User: I want to understand a small designed binder of 76 residues and the protein it is aimed at. What is the target?
Target sequence: MTLNPSETRIGELSFERTPDGPRLVVSREVDAAPAVVWNLLTDTHCWPEWGPSIVGVACEERFVRAGTRGHVRTVGGLELPFHVTECTDRRWTWRVAGVPATGHRVEPLREGCRVAFEVPPLAAAYTLVCWRALATIDQLARNA
Starting binder: MKKKKSKKKDFLLRYHAVHFILFMAFYNRLEEKIEKNDDDDDDDDDDDKRLYKRAKIIKKITFNLFVKFFIDSLSR

This is the structural model for those sequences.
């Protein structure tokens, strides 16, 4: 529980092996039920609320599952295709425009959960975006 | 052999391009938010302003990486 850095609520950064290989992992403890956070991560209608790069989603499936395909819309109207590559017990991953993108997972804790983004190491700069997303997810989950 | 190296460079170019596009989407939204809130003198803006300073540095690094791989794809 003593995991807060001096820059308050910034979260944690680690390097971990995942089923997709080594990843930079940005995480944050959230005082909310794991199911609440999982719904935020998997409900495509919620992505624009916490995904700072996303302003819209075109997808026939509201909640993602393995194999879900769609498009994310960015600022300026640019649409990028996406493909959910894995979606299992509280972890899902995707490719965007054919390249590996983030992984997303929720780890239950005794109270609340730990929410994490798995960032491919070659996209290390994207951890800053993930940190912002985690702060927003924290706020949304506590207000649910 | 040569074909394999070319495919790796093409993948890396696309990889960095996609992630640069996604980063810039975040960056542009953050910049727009700061411009809208500039007149508020609200302490909430301090976190966004600190994030924006970090994002400006990261933007330069990410752009330079994209350019590097683009030039490498043309030179080889």
């Amino acid at each position: 529980m003593t995991l807060n850095p001096s820059e308050t609520r910034i979260g944690e950064l680690s390097f971990e092996r995942t089923p997709d290989g080594p990843r930079l992992v940005v995480s944050r403890e959230v005082d909310a039920a794991p199911a609440v956070v999982w719904n935020l991560l998997t409900d495509t209608h919620c992505w624009p609320e916490w995904g700072p790069s996303i302003v819209g989603v075109a997808c026939e499936e509201r909640f993602v599952r393995a194999g879900t395909r769609g498009h994310v819309r960015t600022v300026g109207g640019l649409e990028l295709p996406f493909h959910v590559t894995e979606c299992t017990d509280r972890r899902w991953t995707w490719r965007v425009a054919g390249v590996p993108a983030t992984g997303h997972r929720v780890e239950p804790l005794r109270e609340g959960c730990r929410v994490a983004f798995e960032v491919p190491p070659l996209a290390a700069a994207y951890t800053l975006v993930c940190w912002r997303a985690l702060a927003t997810i924290d706020q949304l989950a506590r207000n649910a | 052999m040569k074909k394999k190296k070319s495919k790796k460079k093409d993948f890396l170019l696309r990889y960095h391009a996609v992630h640069f596009i996604l980063f810039m989407a975040f960056y542009n939204r953050l910049e727009e938010k700061i411009e809208k809130n500039d007149d508020d003198d609200d302490d909430d803006d301090d976190d966004d302003k600190r994030l924006y300073k970090r994002a400006k540095i990261i933007k330069k690094i990410t752009f330079n990486l994209f350019v590097k791989f683009f030039i490498d794809s043309l030179s080889r």

Reply: The target is a polyketide cyclase/dehydrase from Halobacteriales; the sequence may be one domain of it.

User: What does the site look like, and how does the binder sit on it?

Reply: The site is mostly greasy. It combines a loop from P48 to I54, strand residues such as V75, L78, L80, V96 and V99, and a helix running from A125 to R132. Binder helix 1 covers most of it: Y15 reaches target V99, P100, L122 and A123, while F26 lies against target P52, V129 and R132. The R29 side chain hydrogen-bonds to the backbone of target P52 and I54. Helix 2 adds L51, I58 and D48, the last in a salt bridge with target R132. Every structure and outcome here is a prediction model's opinion of the interface, not a laboratory measurement.

User: Take the starting design as the parent. What happens with Y to F at position 15, H to E at position 19 and I to E at position 58?

Reply: This variant is a large predicted loss, so the parent stays. In the parent, H19 hydrogen-bonds through its side chain to the backbone of target P100 and touches A101 and A123, while I58 rests on target A125. The model no longer places the variant with confidence, so there are no new contacts to compare. A likely reason is that two acidic side chains suit these nonpolar surroundings poorly, though the three changes are not separated.

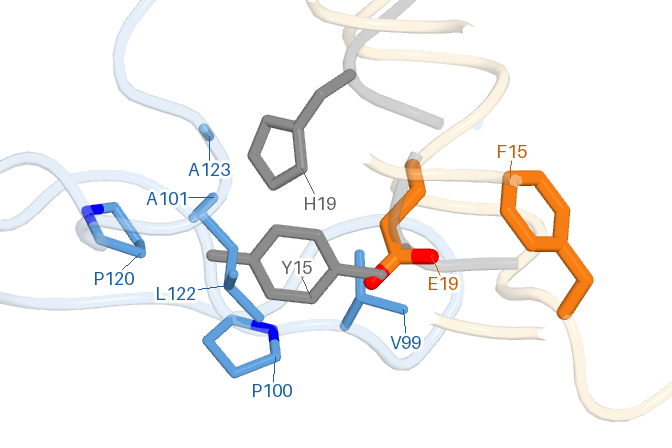
Y to F at position 15 and H to E at position 19 laid onto the parent's pose, with old side chains gray, new ones orange, and target V99, P100, A101, P120, L122 and A123 blue. The close-ups each come from a single predicted structure, whose polar contacts are dashed; only those that persist from model to model count as bonds in the text.

User: And Y to L at position 15, V to F at position 18 and A to L at position 25?

Reply: It falls far behind in the prediction, and the parent is kept. Y15 spans target V99, P100, L122 and A123; V18 touches V96, A97 and V99; A25 sits by S53 and T74. The variant has no reliable placement. Perhaps the larger side chains at 18 and 25 crowd the contact, but the set cannot show which change matters.

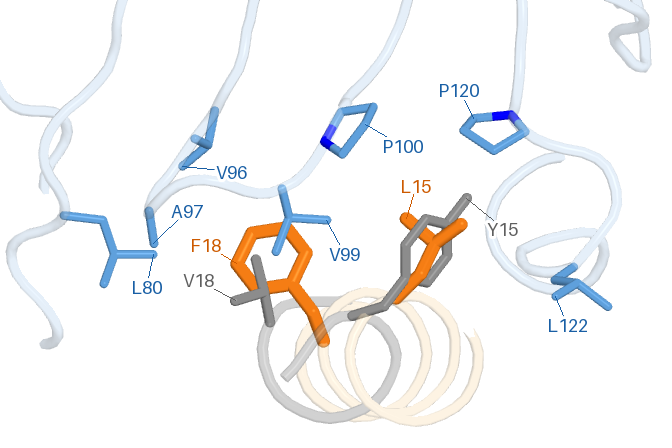
Y to L at position 15 and V to F at position 18, beside target L80, V96, A97, V99, P100, P120 and L122.

User: What about N to L at position 28 alone?

Reply: Predicted affinity rises, and L28 is carried forward. N28 has no steady target contact in the parent; L28 lightly meets target V75. Nearby, A25 also reaches V75, F23 reaches L128, and R29 gains a hydrogen bond to the backbone of G51, while H16 loses L122. A nonpolar side chain plausibly suits the edge near V75 better than a polar amide.

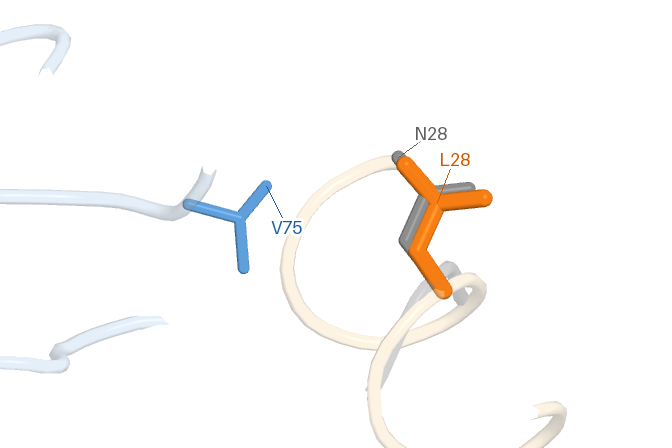
N to L at position 28, beside target V75.

User: On that new parent, how do H to F at position 19, A to S at position 25 and R to N at position 76 fare together?

Reply: The variant comes out ahead in the prediction and becomes the parent. F19 gives up the old hydrogen bond to P100 but lies against target A101, A123 and Y126. The S25 side chain gains hydrogen bonds to the backbone of S53 and V75. Position 76 has no steady target contact before or after. An aromatic ring at 19 and a small hydroxyl at 25 both seem to fit their neighbors, but the gain belongs to the set.

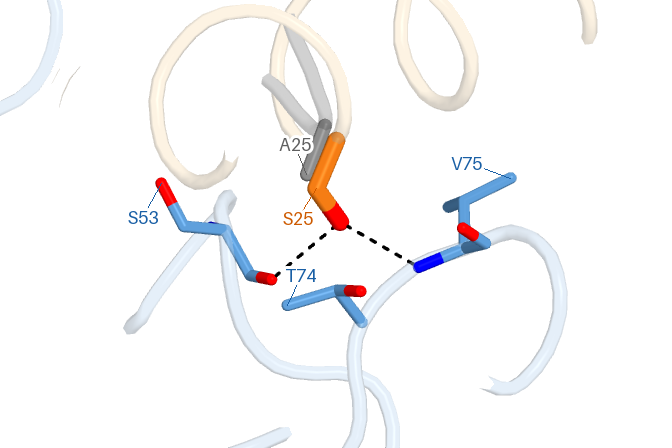
A to S at position 25, beside target S53, T74 and V75.

User: Now F to I at position 26?

Reply: Binding is predicted to weaken greatly, and F26 remains. In the parent its ring touches target P52, V129 and R132, bridging the loop and the helix. With I26 the model loses its confident placement. As this is the only change, the loss does belong to position 26; the smaller, non-aromatic side chain probably cannot cover the same ground.

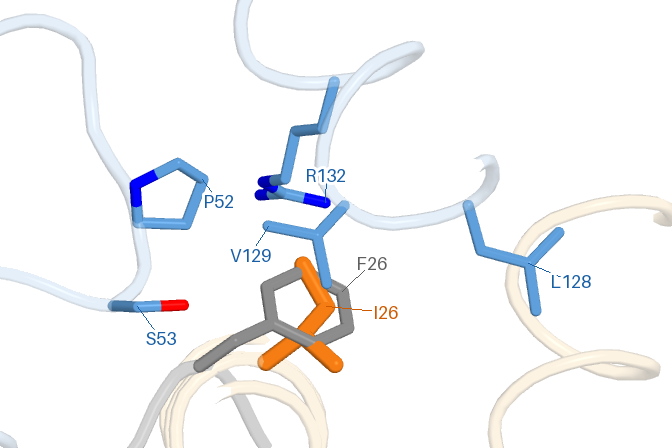
F to I at position 26, beside target P52, S53, L128, V129 and R132.

User: Next, I to V at position 21, L to Y at position 22 and F to M at position 23?

Reply: This is another large predicted loss, leaving the parent unchanged. I21 contacts target L78, L22 sits among S53, L80 and Y126, and F23 meets L128 and V129. The backbone at 22 also hydrogen-bonds to S53. None of this can be read in the variant, which lacks a trustworthy pose. Tyrosine's extra size and polarity at 22 may be a poor match, but three neighbors change at once.

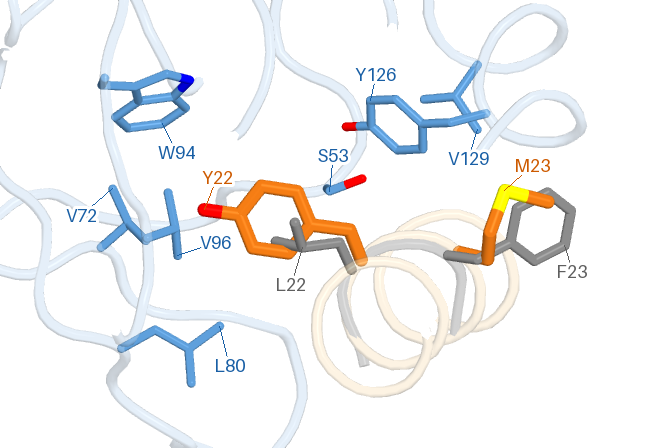
L to Y at position 22 and F to M at position 23, beside target S53, V72, L80, W94, V96, Y126 and V129.

User: How about V to D at position 18 with L to W at position 51?

Reply: The variant is far behind in the prediction, so neither change is kept. V18 faces target V96 and V99, and L51 faces L128 and R132. The new placement is not dependable. A negative charge beside two valines is an expected mismatch, though the larger ring at 51 could also contribute.

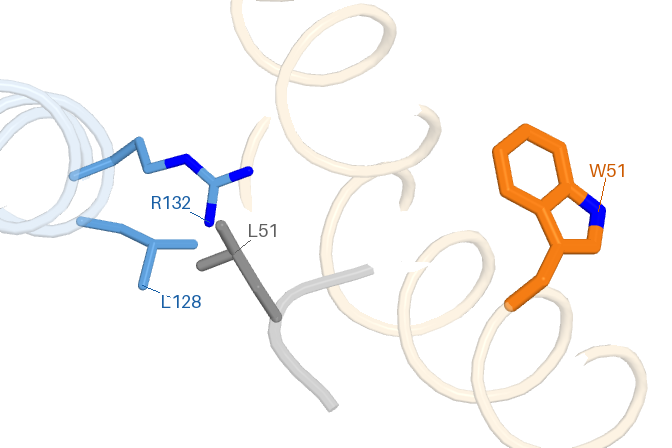
L to W at position 51 laid onto the parent's pose, beside target L128 and R132.

User: Then Y to L at position 15, S to R at position 25 and I to L at position 58?

Reply: Predicted affinity falls sharply, and the parent holds. Y15 touches target V99, L122 and A123; S25 has its two hydrogen bonds to the backbone of S53 and V75; I58 touches A125 and L128. The model offers no firm pose for the replacements. Arginine is much larger than serine and charged, which may not suit the close quarters at 25, but the blame cannot be assigned.

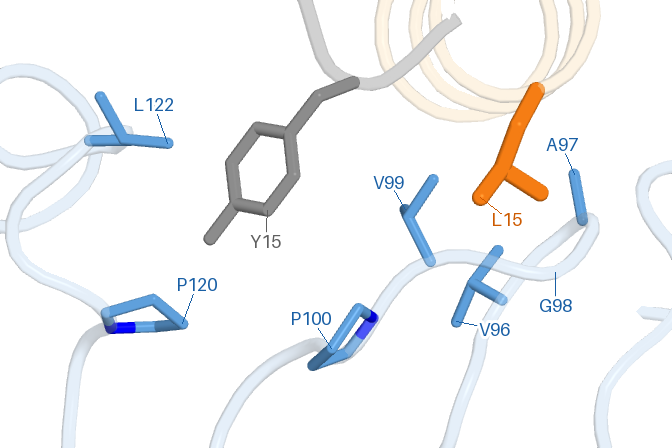
Y to L at position 15 laid onto the parent's pose, beside target V96, A97, G98, V99, P100, P120 and L122.

User: What does L to F at position 30 do?

Reply: It brings a large predicted loss, and L30 stays. L30 makes only a faint contact with target R132, yet F30 alone leaves the model without a confident arrangement. The contacts do not explain so strong an effect.

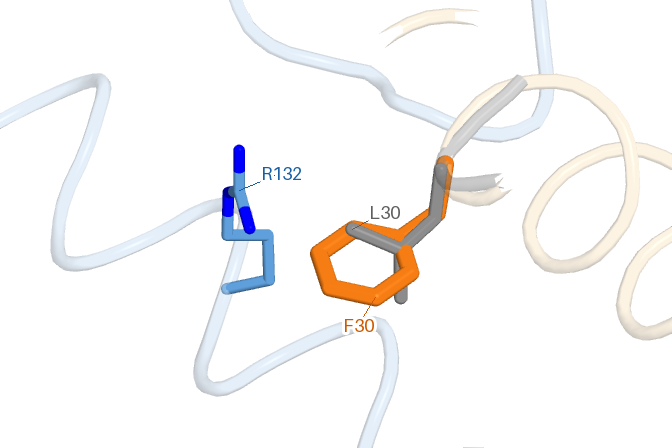
L to F at position 30, beside target R132.

User: And Y to F at position 15 together with I to L at position 58?

Reply: Binding is predicted to strengthen, and both changes carry forward. F15 keeps target V99, L122 and A123 and adds P120. L58 keeps the contacts of I58 with A125 and L128. F19 also picks up P120, and F26 picks up L128, while F23 loses L128. Dropping a polar hydroxyl at 15 plausibly suits this greasy patch, although the pair shares the credit.

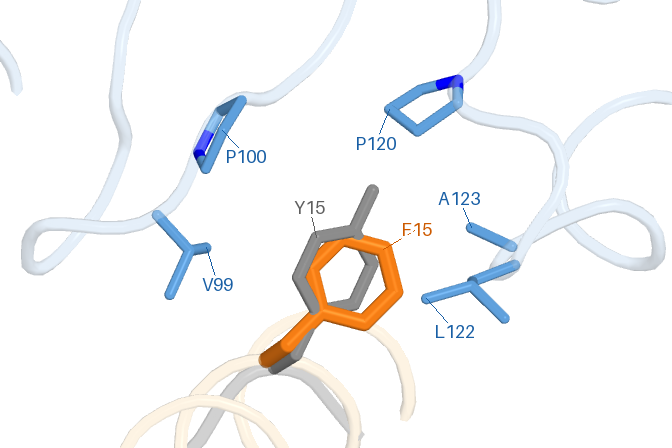
Y to F at position 15, beside target V99, P100, P120, L122 and A123.

User: With those in the parent, what about R to I at position 54?

Reply: The prediction is essentially level, so the parent keeps R54. R54 only grazes target L128, whereas I54 rests on it more fully, and L51 gains W131. The added nonpolar contact is sensible chemistry, but it earns no clear predicted advantage.

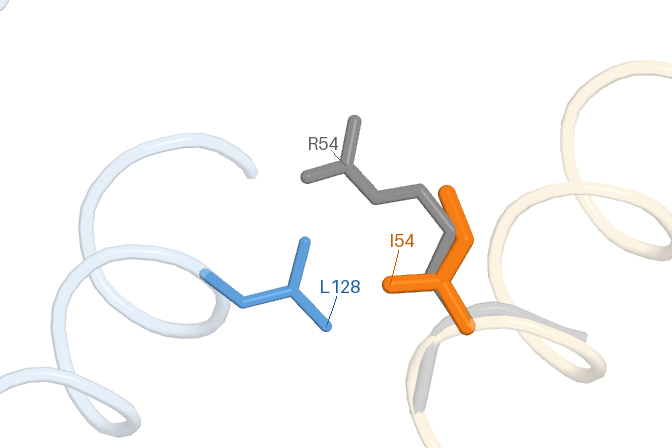
R to I at position 54, beside target L128.

User: L to M at position 28, L to V at position 30 and A to H at position 55?

Reply: The variant ranks far lower in the prediction and is not kept. M28 still touches target V75, and V30 still grazes R132, but H55 loses the slight contact A55 had with L128. Elsewhere, F26 loses L128 and the salt bridge between D48 and target R132 disappears. Those losses may contribute; which change causes them is unresolved.

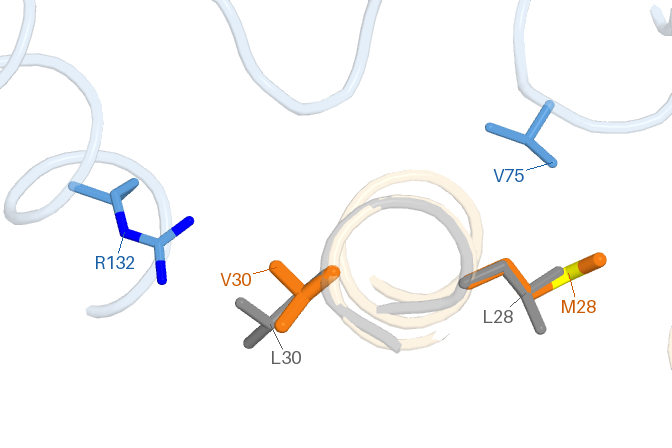
L to M at position 28 and L to V at position 30, beside target V75 and R132.

User: I to L at position 21 with R to Y at position 54?

Reply: There is no meaningful predicted change, and the parent stands. L21 retains target L78, as expected for a nonpolar side chain of equal size. Y54 makes a fuller contact with L128 than R54 does, and L51 gains W131, again without a visible benefit.

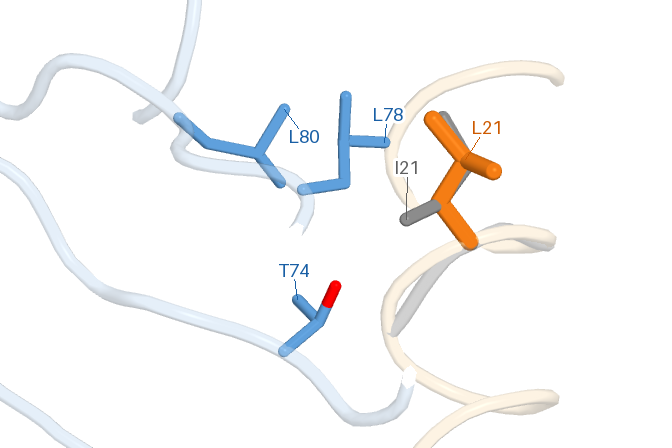
I to L at position 21, beside target T74, L78 and L80.

User: L to I at position 51?

Reply: It is a near tie in the prediction, so L51 stays. I51 keeps the same two partners, target L128 and R132. The two side chains are alike in size and greasiness, which fits the flat result.

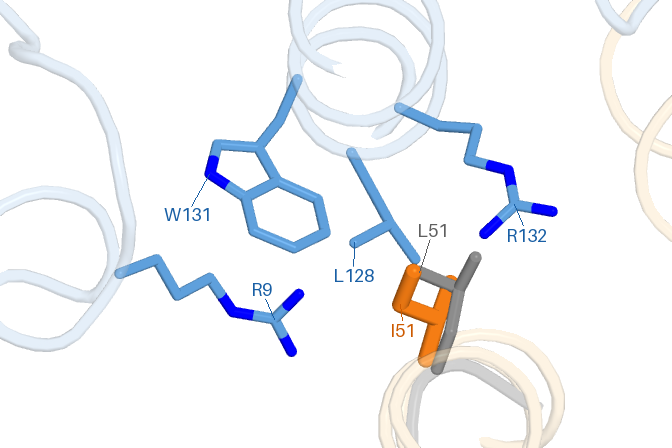
L to I at position 51, beside target R9, L128, W131 and R132.

User: F to W at position 19, F to I at position 26 and R to Y at position 29?

Reply: This is a large predicted loss, and all three parent residues remain. F19 meets target A101, P120, A123 and Y126; F26 meets P52, L128, V129 and R132; the R29 side chain hydrogen-bonds to the backbone of P48, G51, P52 and I54. The variant's pose is too uncertain to read. I26 was already costly alone, so it probably contributes here, leaving W19 and Y29 unjudged.

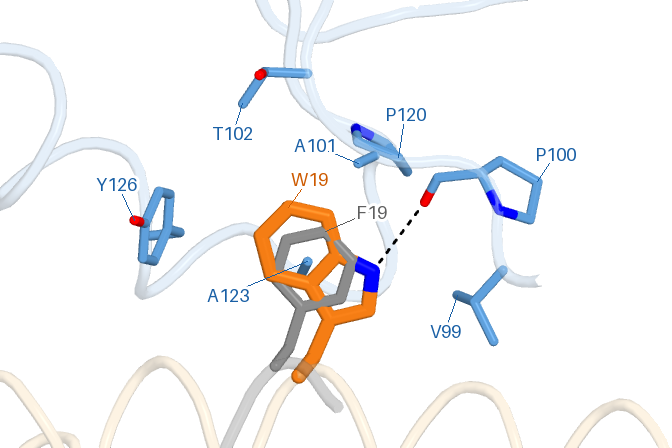
F to W at position 19, beside target V99, P100, A101, T102, P120, A123 and Y126.

User: R to M at position 14, L to A at position 22 and L to I at position 28?

Reply: Predicted affinity drops heavily, and the parent is retained. R14 touches target V99, L22 fills space by S53, L80 and Y126, and L28 touches V75. No confident interface remains for comparison. Alanine at 22 would give up much nonpolar surface, a plausible part of the loss, but not an isolated one.

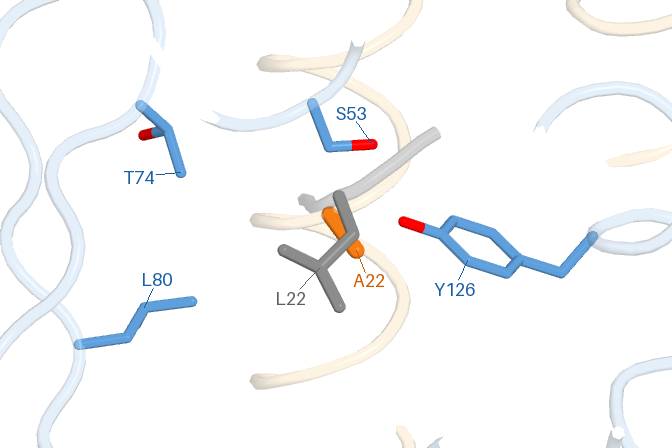
L to A at position 22 laid onto the parent's pose, beside target S53, T74, L80 and Y126.

User: F to V at position 23?

Reply: The variant comes out behind in the prediction, though not drastically, and F23 stays. F23 touches target V129; V23 touches Y126 instead, while I21 gains L80. The smaller side chain probably offers less cover near V129.

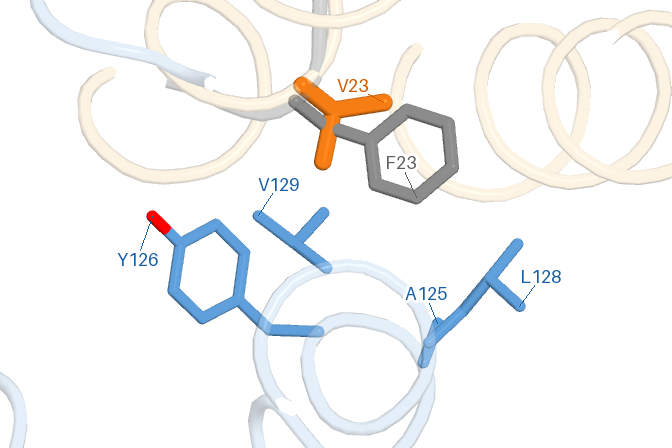
F to V at position 23, beside target A125, Y126, L128 and V129.

User: And R to K at position 29 with L to Y at position 51?

Reply: Binding is predicted to weaken greatly, so the parent survives. K29 keeps hydrogen bonds to the backbone of P48, G51 and I54 but loses the one to P52. Y51 has no steady target contact, where L51 had L128 and R132, and the D48 salt bridge with R132 is gone. The polar tyrosine may suit this spot less well than leucine, but the two changes are not separated.

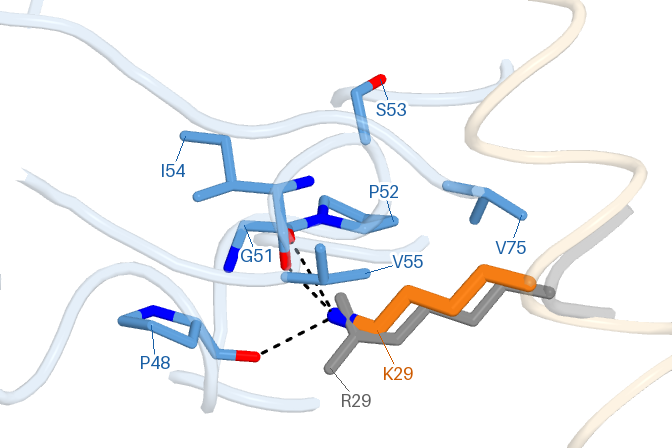
R to K at position 29, beside target P48, G51, P52, S53, I54, V55 and V75.

User: So which design is best overall?

Reply: The best is the parent carrying F15, F19, S25, L28, L58 and N76. It is predicted to be far better than the start, with a confident modelled interface.
Final design: MKKKKSKKKDFLLRFHAVFFILFMSFYLRLEEKIEKNDDDDDDDDDDDKRLYKRAKILKKITFNLFVKFFIDSLSN

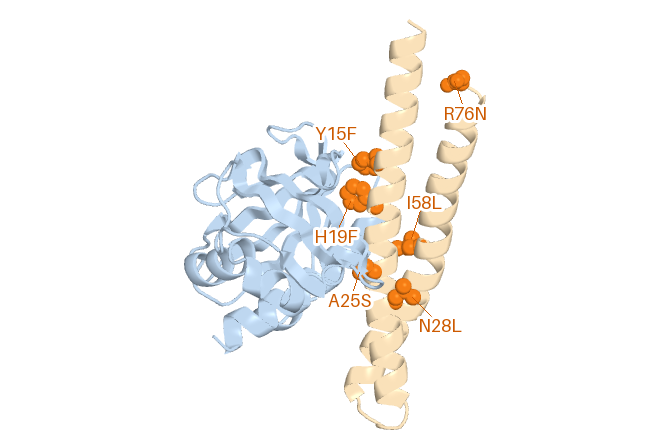
The whole final complex, target pale blue and binder pale orange, with the side chains that differ from the start as orange spheres.

User: What does this target want from a binder?

Reply: The predictions favor a mostly nonpolar helix 1 with a few well-placed polar groups. Phenylalanine at 26 has the clearest support, since isoleucine alone is a large loss. Phenylalanine is also favored at 23 over valine, and leucine at 28 over asparagine. Phenylalanine at 15 and 19 and serine at 25 sit in winning sets, so their individual shares are unknown. Keep L22, V18 and R29 as the cautious choice: every variant altering them loses, but always alongside other changes.

On helix 2, positions 51 and 58 suit leucine, and isoleucine at 51 does about as well. Keeping D48 opposite target R132 is sensible, as its salt bridge is absent in two losing variants, though D48 itself is never changed. Position 54 tolerates arginine, isoleucine or, alongside L21, tyrosine.

Avoid phenylalanine at 30, even though the contacts do not say why. Be wary of acidic residues at 18, 19 and 58 and of large aromatics at 51; these appear only in losing sets, so the warning is an inference, not an isolated result.